# Designing a minibinder against holo-[acyl-carrier-protein] synthase

This site on *Microbacterium* holo-[acyl-carrier-protein] synthase sets a row of arginines beside leucines, aromatic rings and exposed loop backbone. A binder has to bury the nonpolar surface while leaving charged and polar groups with partners or water.

Target sequence: MIVGIGIDLVDIARFERSLARTPRLLDRLFTPGERPLAPRSLAARYAAKEALIKALGGSDGVHWTEIDVTPEPSGRPRFTLSGSTAAVVAGRGITALHLSMSHDAGLATAYVVAESVGDSVSGATEASDKPAEVGGSGPDALTNARISDRADDGSGV

Starting binder, 75 residues: SREKEILEAMMYKMRQNSPSVAFFDMEDIIDELGFSDEVFDKALEIFQKYKPFRSEEEYKAFVDELEELFEEALQ

Co-folded model of the target and the binder:
């Protein structure tokens, strides 16, 4: 079921000016792997991270440098989460994040859908005398095998 | 002071703008007044505290807290 959606729009020219005059933005907002990207691609990733926060409905425990936006082999963008950000998303029962990015009319845009899949685990047979409970899903429930669509991030120009 | 007048004018404009550009309005002020990396980091913490600005009241609270930080930084 869909548990959240988010959309964001970024003025590419304004974002580029901010990066040029405030270099510390790279270290605060982007992962090491993202930092070498062209400013236009960084604007799209900023939009993606904002859209993710909107889909989550809040930013508690969410850190920008724990959100990595990378292409799949197909070229589609996807999120890879780490640290407390991964824990927050997993703790909300989110099993998939879907990401689409595009450029048009001087704007970068991103759209995020957060999905929770499956029934609640019912047979939680708590040990009647030991709290040896369920090792739930894997530690990074959102390594995000479900892949965003192939909306271009502007790299194909 | 001249810097205090600049801050007041820029904060007034920020209050009138859309929350959707709040990050860029905040960065404009920090750049214009030459605030330190430490002040920038504190401003970013305030920004994250209030995202995604679910109401007009949340946005006003964000701008108020941000202005307090910047006023303190000018002392």
């Amino acid at each position: 079921m869909i548990v959240g959606i988010g959309i964001d729009l970024v003025d590419i020219a304004r974002f580029e000016r901010s990066l040029a005059r405030t270099p510390r933005l790279l270290d605060r907002l982007f992962t090491p792997g993202e930092r070498p990207l062209a400013p236009r691609s960084l604007a799209a990733r900023y939009a993606a991270k904002e859209a993710l926060i909107k889909a989550l409905g809040g930013s508690d425990g969410v850190h920008w440098t724990e959100i990595d936006v990378t292409p799949e082999p197909s070229g589609r963008p996807r999120f890879t989460l780490s640290g407390s950000t991964a824990a927050v998303v997993a703790g909300r029962g989110i099993t998939a994040l879907h990401l689409s990015m595009s450029h048009d009319a001087g704007l970068a845009t991103a759209y995020v859908v957060a999905e929770s899949v499956g029934d609640s685990v019912s047979g939680a047979t708590e040990a009647s005398d030991k709290p040896a409970e369920v090792g739930g899903s894997g530690p990074d429930a959102l390594t995000n095998a479900r892949i965003s669509d192939r909306a271009d991030d502007g790299s194909g120009v | 002071s001249r810097e205090k007048e600049i801050l007041e004018a820029m904060m007034y404009k920020m209050r009138q703008n859309s929350p959707s550009v709040a990050f860029f309005d905040m960065e404009d002020i920090i750049d214009e007044l030459g605030f330190s990396d430490e002040v920038f980091d504190k401003a970013l913490e305030i920004f994250q505290k209030y995202k995604p600005f679910r109401s007009e009241e949340e946005y006003k609270a964000f701008v108020d807290e941000l202005e307090e930080l910047f006023e303190e930084a000018l002392q």

All structures and binding outcomes here are computational estimates, and none has been measured. Each variant is built on and compared with the baseline, the best design up to that point. Residues belong to the binder unless labelled as the target's.

## Loops and helix flanks

After Val21Leu, the binder is predicted to bind more loosely. Both side chains only graze target Arg14 from this loop position. Phe40 gains contact with target Thr22 and Lys51 a backbone hydrogen bond to target Ser59, so the contacts do not explain the decline.

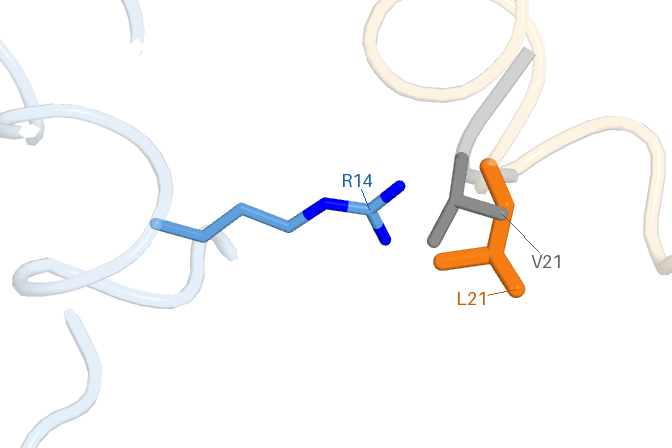
Val21Leu near target Arg14, with the old side chain gray, the new one orange and target residues blue. The close-ups each come from a single predicted structure, whose polar contacts are dashed; the discussion ignores those that don't recur across predictions.

Carrying Ile30Ala + Gln48Phe, the binder is predicted to be severely impaired, with no reliable placement on the target. Ile30 only skims target Arg24, whereas Gln48 lies against target Trp64 and makes a backbone hydrogen bond with target Ser59. A bulky ring may fit poorly there, or alanine may weaken the binder's own packing.

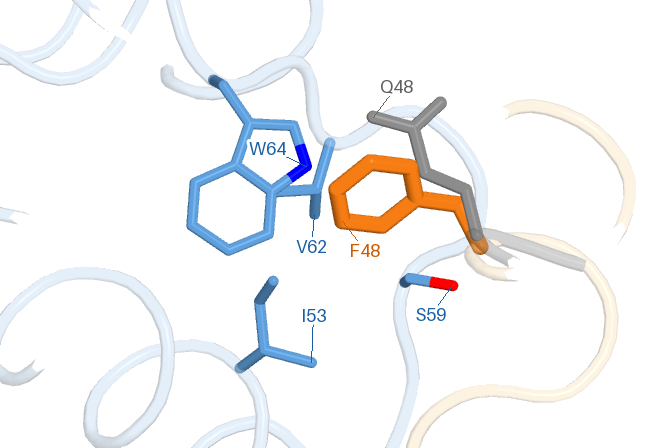
Gln48Phe, overlaid on the earlier pose, with target Ile53, Ser59, Val62 and Trp64.

According to the model, Arg54Phe likely diminishes binding. Arg54 hydrogen-bonds to the backbone of target Gly57. Phenylalanine rests against target Lys54 and Gly57 but has no side-chain donor, which suggests that the polar bond is worth more than the packing.

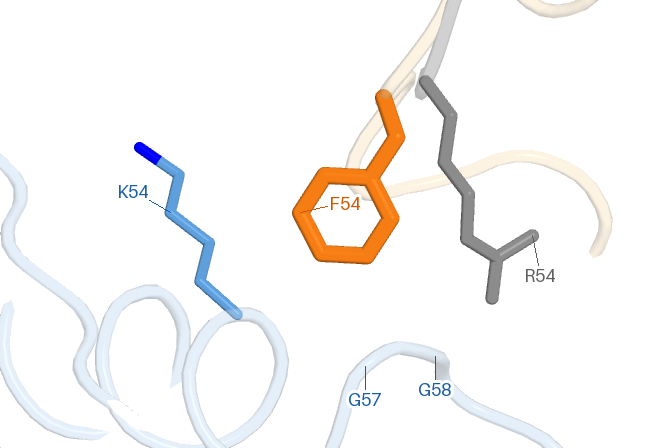
Arg54Phe with target Lys54, Gly57 and Gly58.

The expected effect of Asp37Tyr on affinity is strongly detrimental, and the bound arrangement becomes uncertain. Asp37, in helix 3, touches target Arg24 and forms a salt bridge with it. Tyrosine removes the charge and adds bulk, either of which could unsettle this contact.

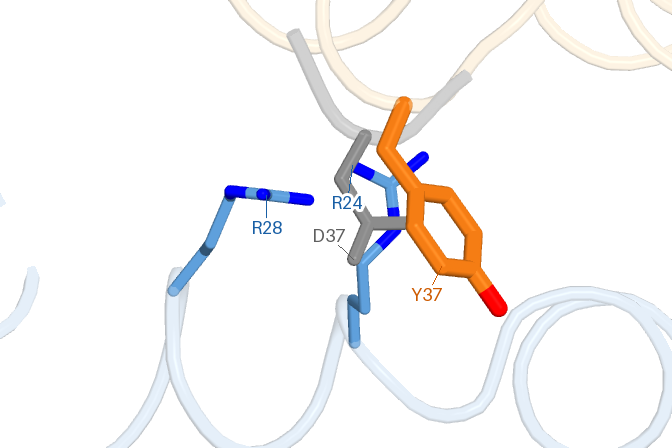
Asp37Tyr with target Arg24 and Arg28.

## The arginine rim and the binder's loops

The modelled interaction of the Asp31Ala variant gains strength over the baseline. Alanine, in helix 2, keeps contact with target Arg21 but gives up the salt bridge. Phe40 reaches target Thr22, and Gln48 gains a hydrogen bond to the target Ser59 backbone while leaving target Trp64. Since Glu27 and Asp28 already pair with target Arg21, a third carboxylate may be surplus, and alanine also favors a helix. This variant becomes the baseline.

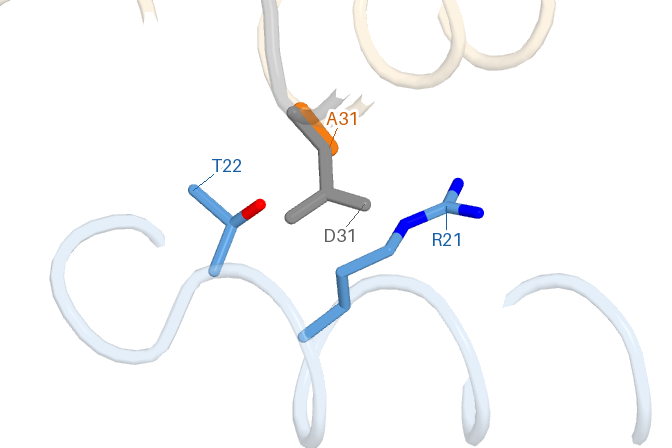
Asp31Ala with target Arg21 and Thr22.

After Glu27Asp + Asp37Gln, the binder is expected to bind far more loosely, and no dependable pose emerges. Glu27 hydrogen-bonds to target Ser18 and Thr22 and pairs with target Arg21, a network that the shorter aspartate may not span. Glutamine also removes the charge facing target Arg24, so either substitution could be responsible.

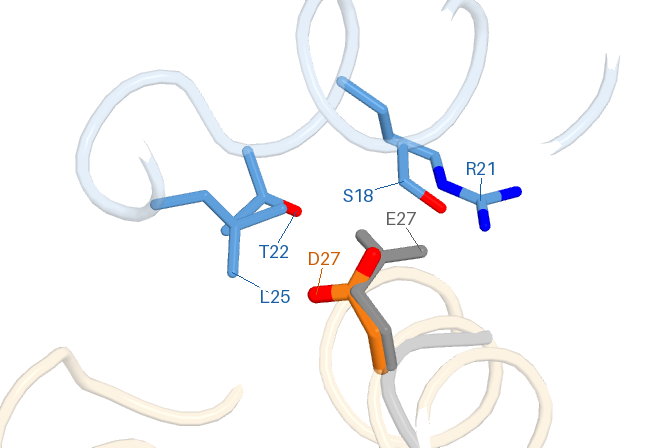
Glu27Asp, overlaid on the earlier pose, with target Ser18, Arg21, Thr22 and Leu25.

With Pro52Glu, predicted binding is greatly impaired. Proline nestles against target Lys54, Gly57 and Gly58. Glutamate merely brushes the lysine despite their opposite charges, and Gln48 loses its hydrogen bond to the target Ser59 backbone. The rigid ring probably shapes the binder's loop for a close fit.

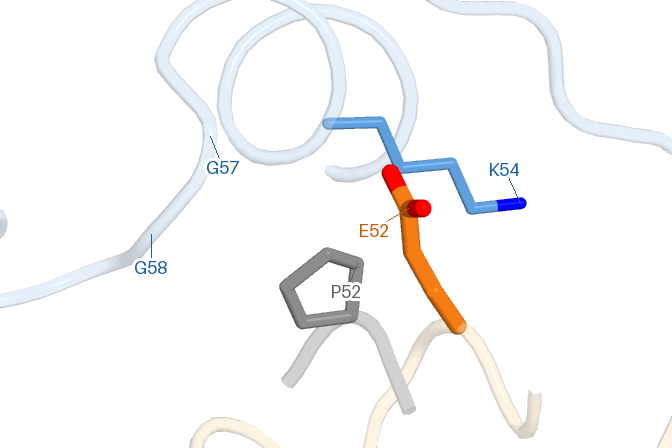
Pro52Glu with target Lys54, Gly57 and Gly58.

The model suggests that Phe35Met has little effect on binding. Either loop residue makes only glancing contact with target Arg24, so little is at stake. The baseline keeps phenylalanine.

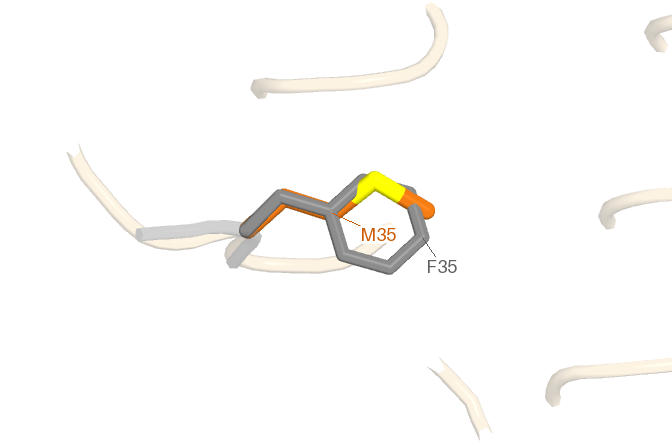
Phe35Met, with no target residue close enough to draw.

## The binder's helices

The expected effect of Phe23Leu + Val39Thr is beneficial. Leu23 keeps phenylalanine's contacts with target Leu25 and Tyr46 but not Leu29, while neither residue at 39 steadily touches the target. Asp41 gains a salt bridge to target Arg24 and Leu44 meets target Trp64, although Gln48 loses its hydrogen bond to the target Ser59 backbone. The helices may settle differently, but neither substitution alone can be credited. Both enter the baseline.

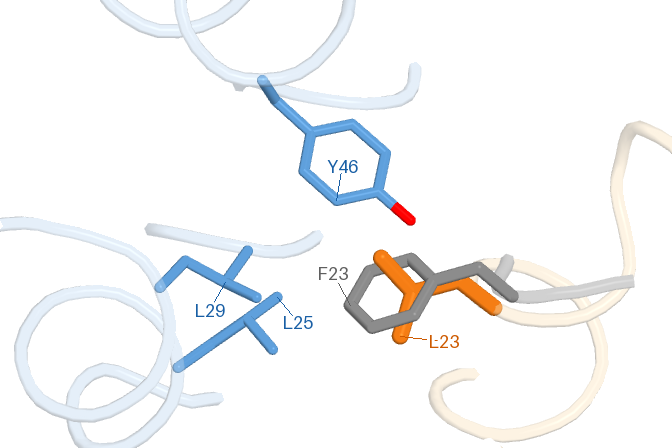
Phe23Leu with target Leu25, Leu29 and Tyr46.

The computed interaction of the Phe40Pro + Arg54His variant loses much of the baseline's strength, and its docking is unreliable. Phe40 sits against target Thr22, Arg24 and Leu25, and proline there probably distorts helix 3. Histidine may also be too short to reach the target Gly57 backbone as arginine does. The two effects cannot be separated.

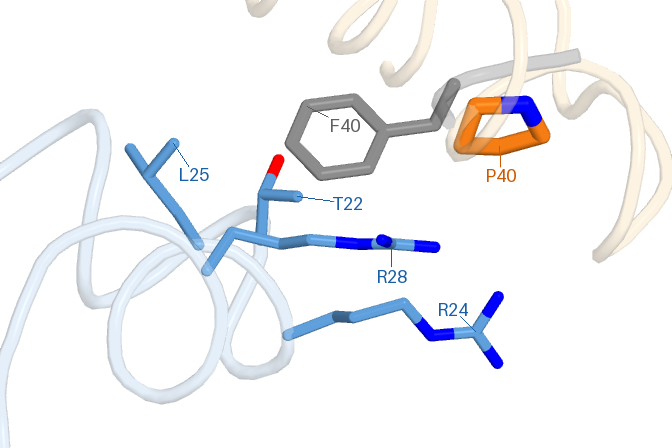
Phe40Pro with target Thr22, Arg24, Leu25 and Arg28.

After Asp41Ala, the binder is predicted to bind less tightly. Aspartate forms salt bridges with both target Arg24 and Arg28, whereas alanine scarcely reaches the latter. Lys51 also loses packing against target Ser59. Unlike Asp31, this acid serves two arginines, which may make it harder to spare.

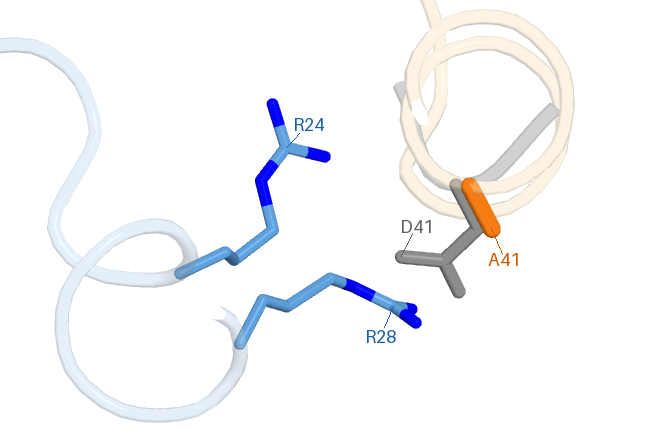
Asp41Ala with target Arg24 and Arg28.

Carrying Phe40Leu, the binder is improved in predicted binding. Leucine keeps the contacts with target Thr22, Arg24 and Leu25. Glu27 and Leu44 now also reach target Leu25, and Pro52 meets target Gly57, though Lys51 loses packing against target Ser59. The smaller side chain plausibly lets both helices close around target Leu25. This variant becomes the baseline.

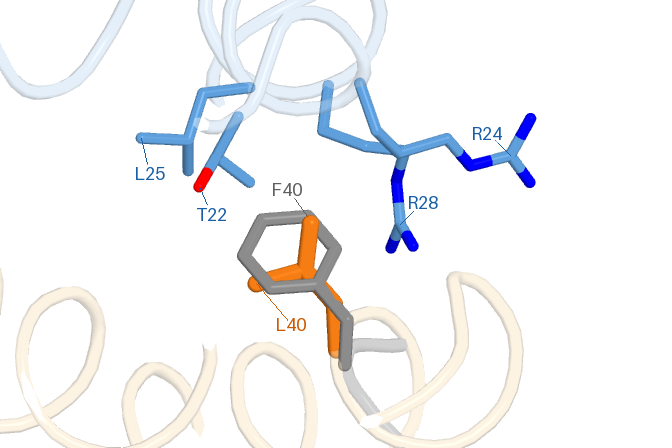
Phe40Leu with target Thr22, Arg24, Leu25 and Arg28.

In the model, Glu71Arg leaves binding about the same. Neither residue makes steady target contact from helix 4, so the charge reversal is probably too remote to matter. It is not retained.

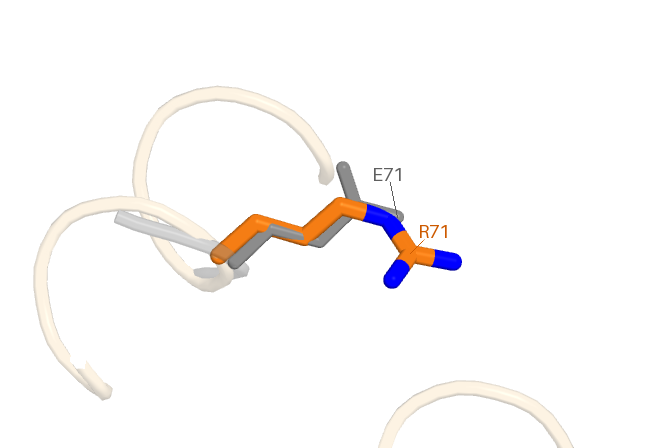
Glu71Arg, with no target residue near enough to show.

## Around target Trp64 and Tyr46

No appreciable effect on affinity is expected from Ala9Arg + Gln48Lys. Position 9 has no steady target contact before or after. Lys48 preserves glutamine's contacts with target Ser59, Val62 and Trp64 and adds a hydrogen bond to target His63. That gain may be offset as Leu40, Lys51 and Pro52 lose contacts with target Thr22, Ser59 and Ile53, respectively. The baseline stands.

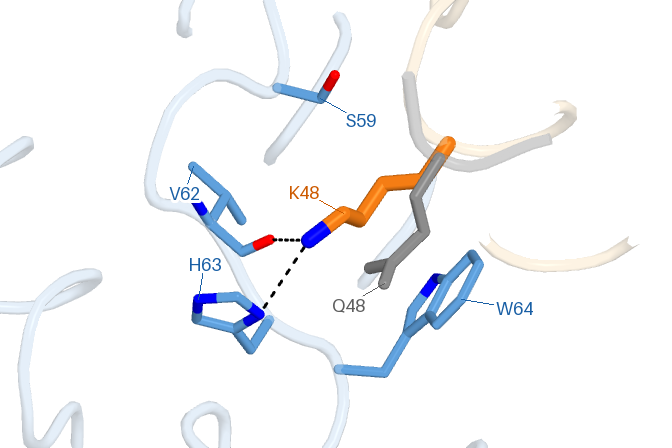
Gln48Lys with target Ser59, Val62, His63 and Trp64.

The modelled interaction of the Leu23Phe + Gln48Lys variant roughly keeps the baseline's strength. Leu23 now rests only on target Tyr46, while phenylalanine also reaches target Phe15, Leu25 and Leu29. Lys48 matches glutamine's contacts. Leu40 trades target Thr22 for Arg28, Glu27 leaves target Leu25, and Asp28 loses its salt bridge to target Arg14. Gains and losses appear to cancel, and neither substitution is kept.

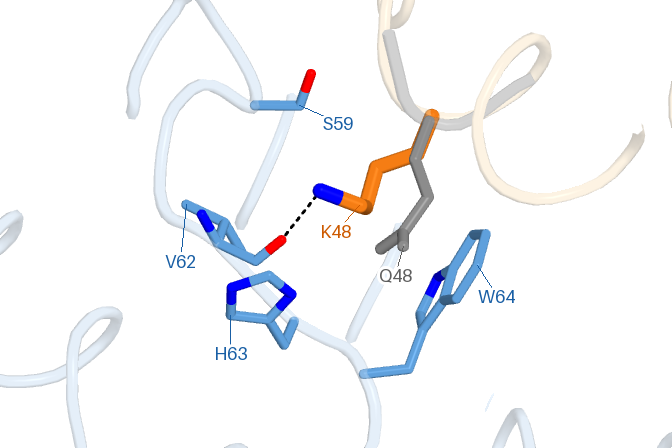
Gln48Lys, from the variant with Leu23Phe, beside target Ser59, Val62, His63 and Trp64.

After Leu23Ala, the binder is predicted to bind far more loosely. Alanine hardly reaches target Tyr46, and the interface rearranges. Glu32 takes the place of Glu27 in pairing with target Arg21, Leu40 shifts from target Thr22 to Arg28, and Asp41 loses packing against that arginine. Position 23 seems to need substantial nonpolar bulk to seat helix 2.

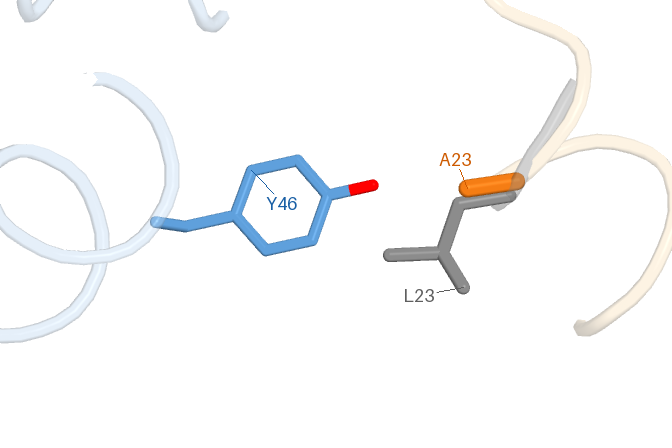
Leu23Ala beside target Tyr46, with the previous binder overlaid on the new pose.

With Leu23Phe + Lys51Met, predicted binding is impaired. Phe23 adds target Leu25 and Leu29 to its Tyr46 contact, while Glu27 leaves target Leu25 and Leu44 leaves target Trp64. Methionine retains lysine's packing against target Glu50, Ile53 and Trp64 but cannot form the salt bridge to that glutamate. Because Phe23 is tolerated alongside Lys48, the lost charge is the likelier cause, though it is not tested alone.

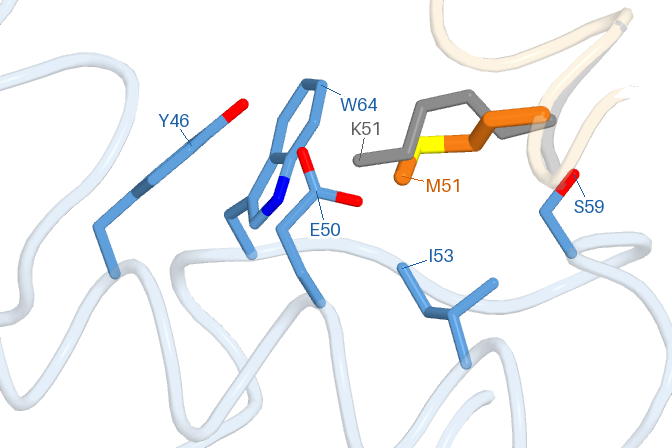
Lys51Met with target Tyr46, Glu50, Ile53, Ser59 and Trp64.

## The resulting interface

The best design carries Phe23Leu + Asp31Ala + Val39Thr + Phe40Leu. Its interface is confidently modelled, and it is predicted to bind far better than the starting binder.

Final sequence: SREKEILEAMMYKMRQNSPSVALFDMEDIIAELGFSDETLDKALEIFQKYKPFRSEEEYKAFVDELEELFEEALQ

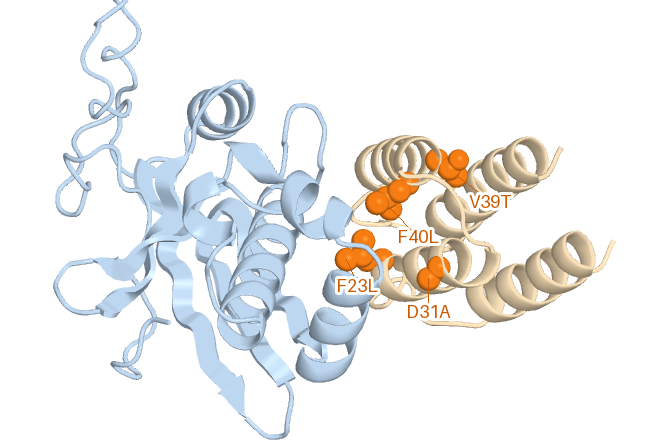
The final complex, with the target pale blue, the binder pale orange and the changed side chains as orange spheres.

The predictions favor a nonpolar center of well-fitted side chains. Position 23 needs leucine or phenylalanine against target Tyr46, and position 40 does better with leucine than phenylalanine against target Leu25. Phe24 covers target Phe15, while Leu44 and Phe47 meet target Trp64, although these three are never varied.

Along the arginine rim, the favored design places Asp25, Glu27 and Asp28 opposite target Arg14 and Arg21, and Asp37 and Asp41 near target Arg24 and Arg28. Alanine is preferred to a further acid at 31. Toward the target's loops, the predictions favor glutamine or lysine at 48, proline at 52, arginine at 54 for the target Gly57 backbone, and probably lysine at 51 for target Glu50.

They disfavor alanine at 23 or 41, leucine at 21, tyrosine at 37, glutamate at 52 and phenylalanine at 54. Aspartate at 27, proline at 40 and phenylalanine at 48 also warrant caution, although each appears only alongside a second substitution.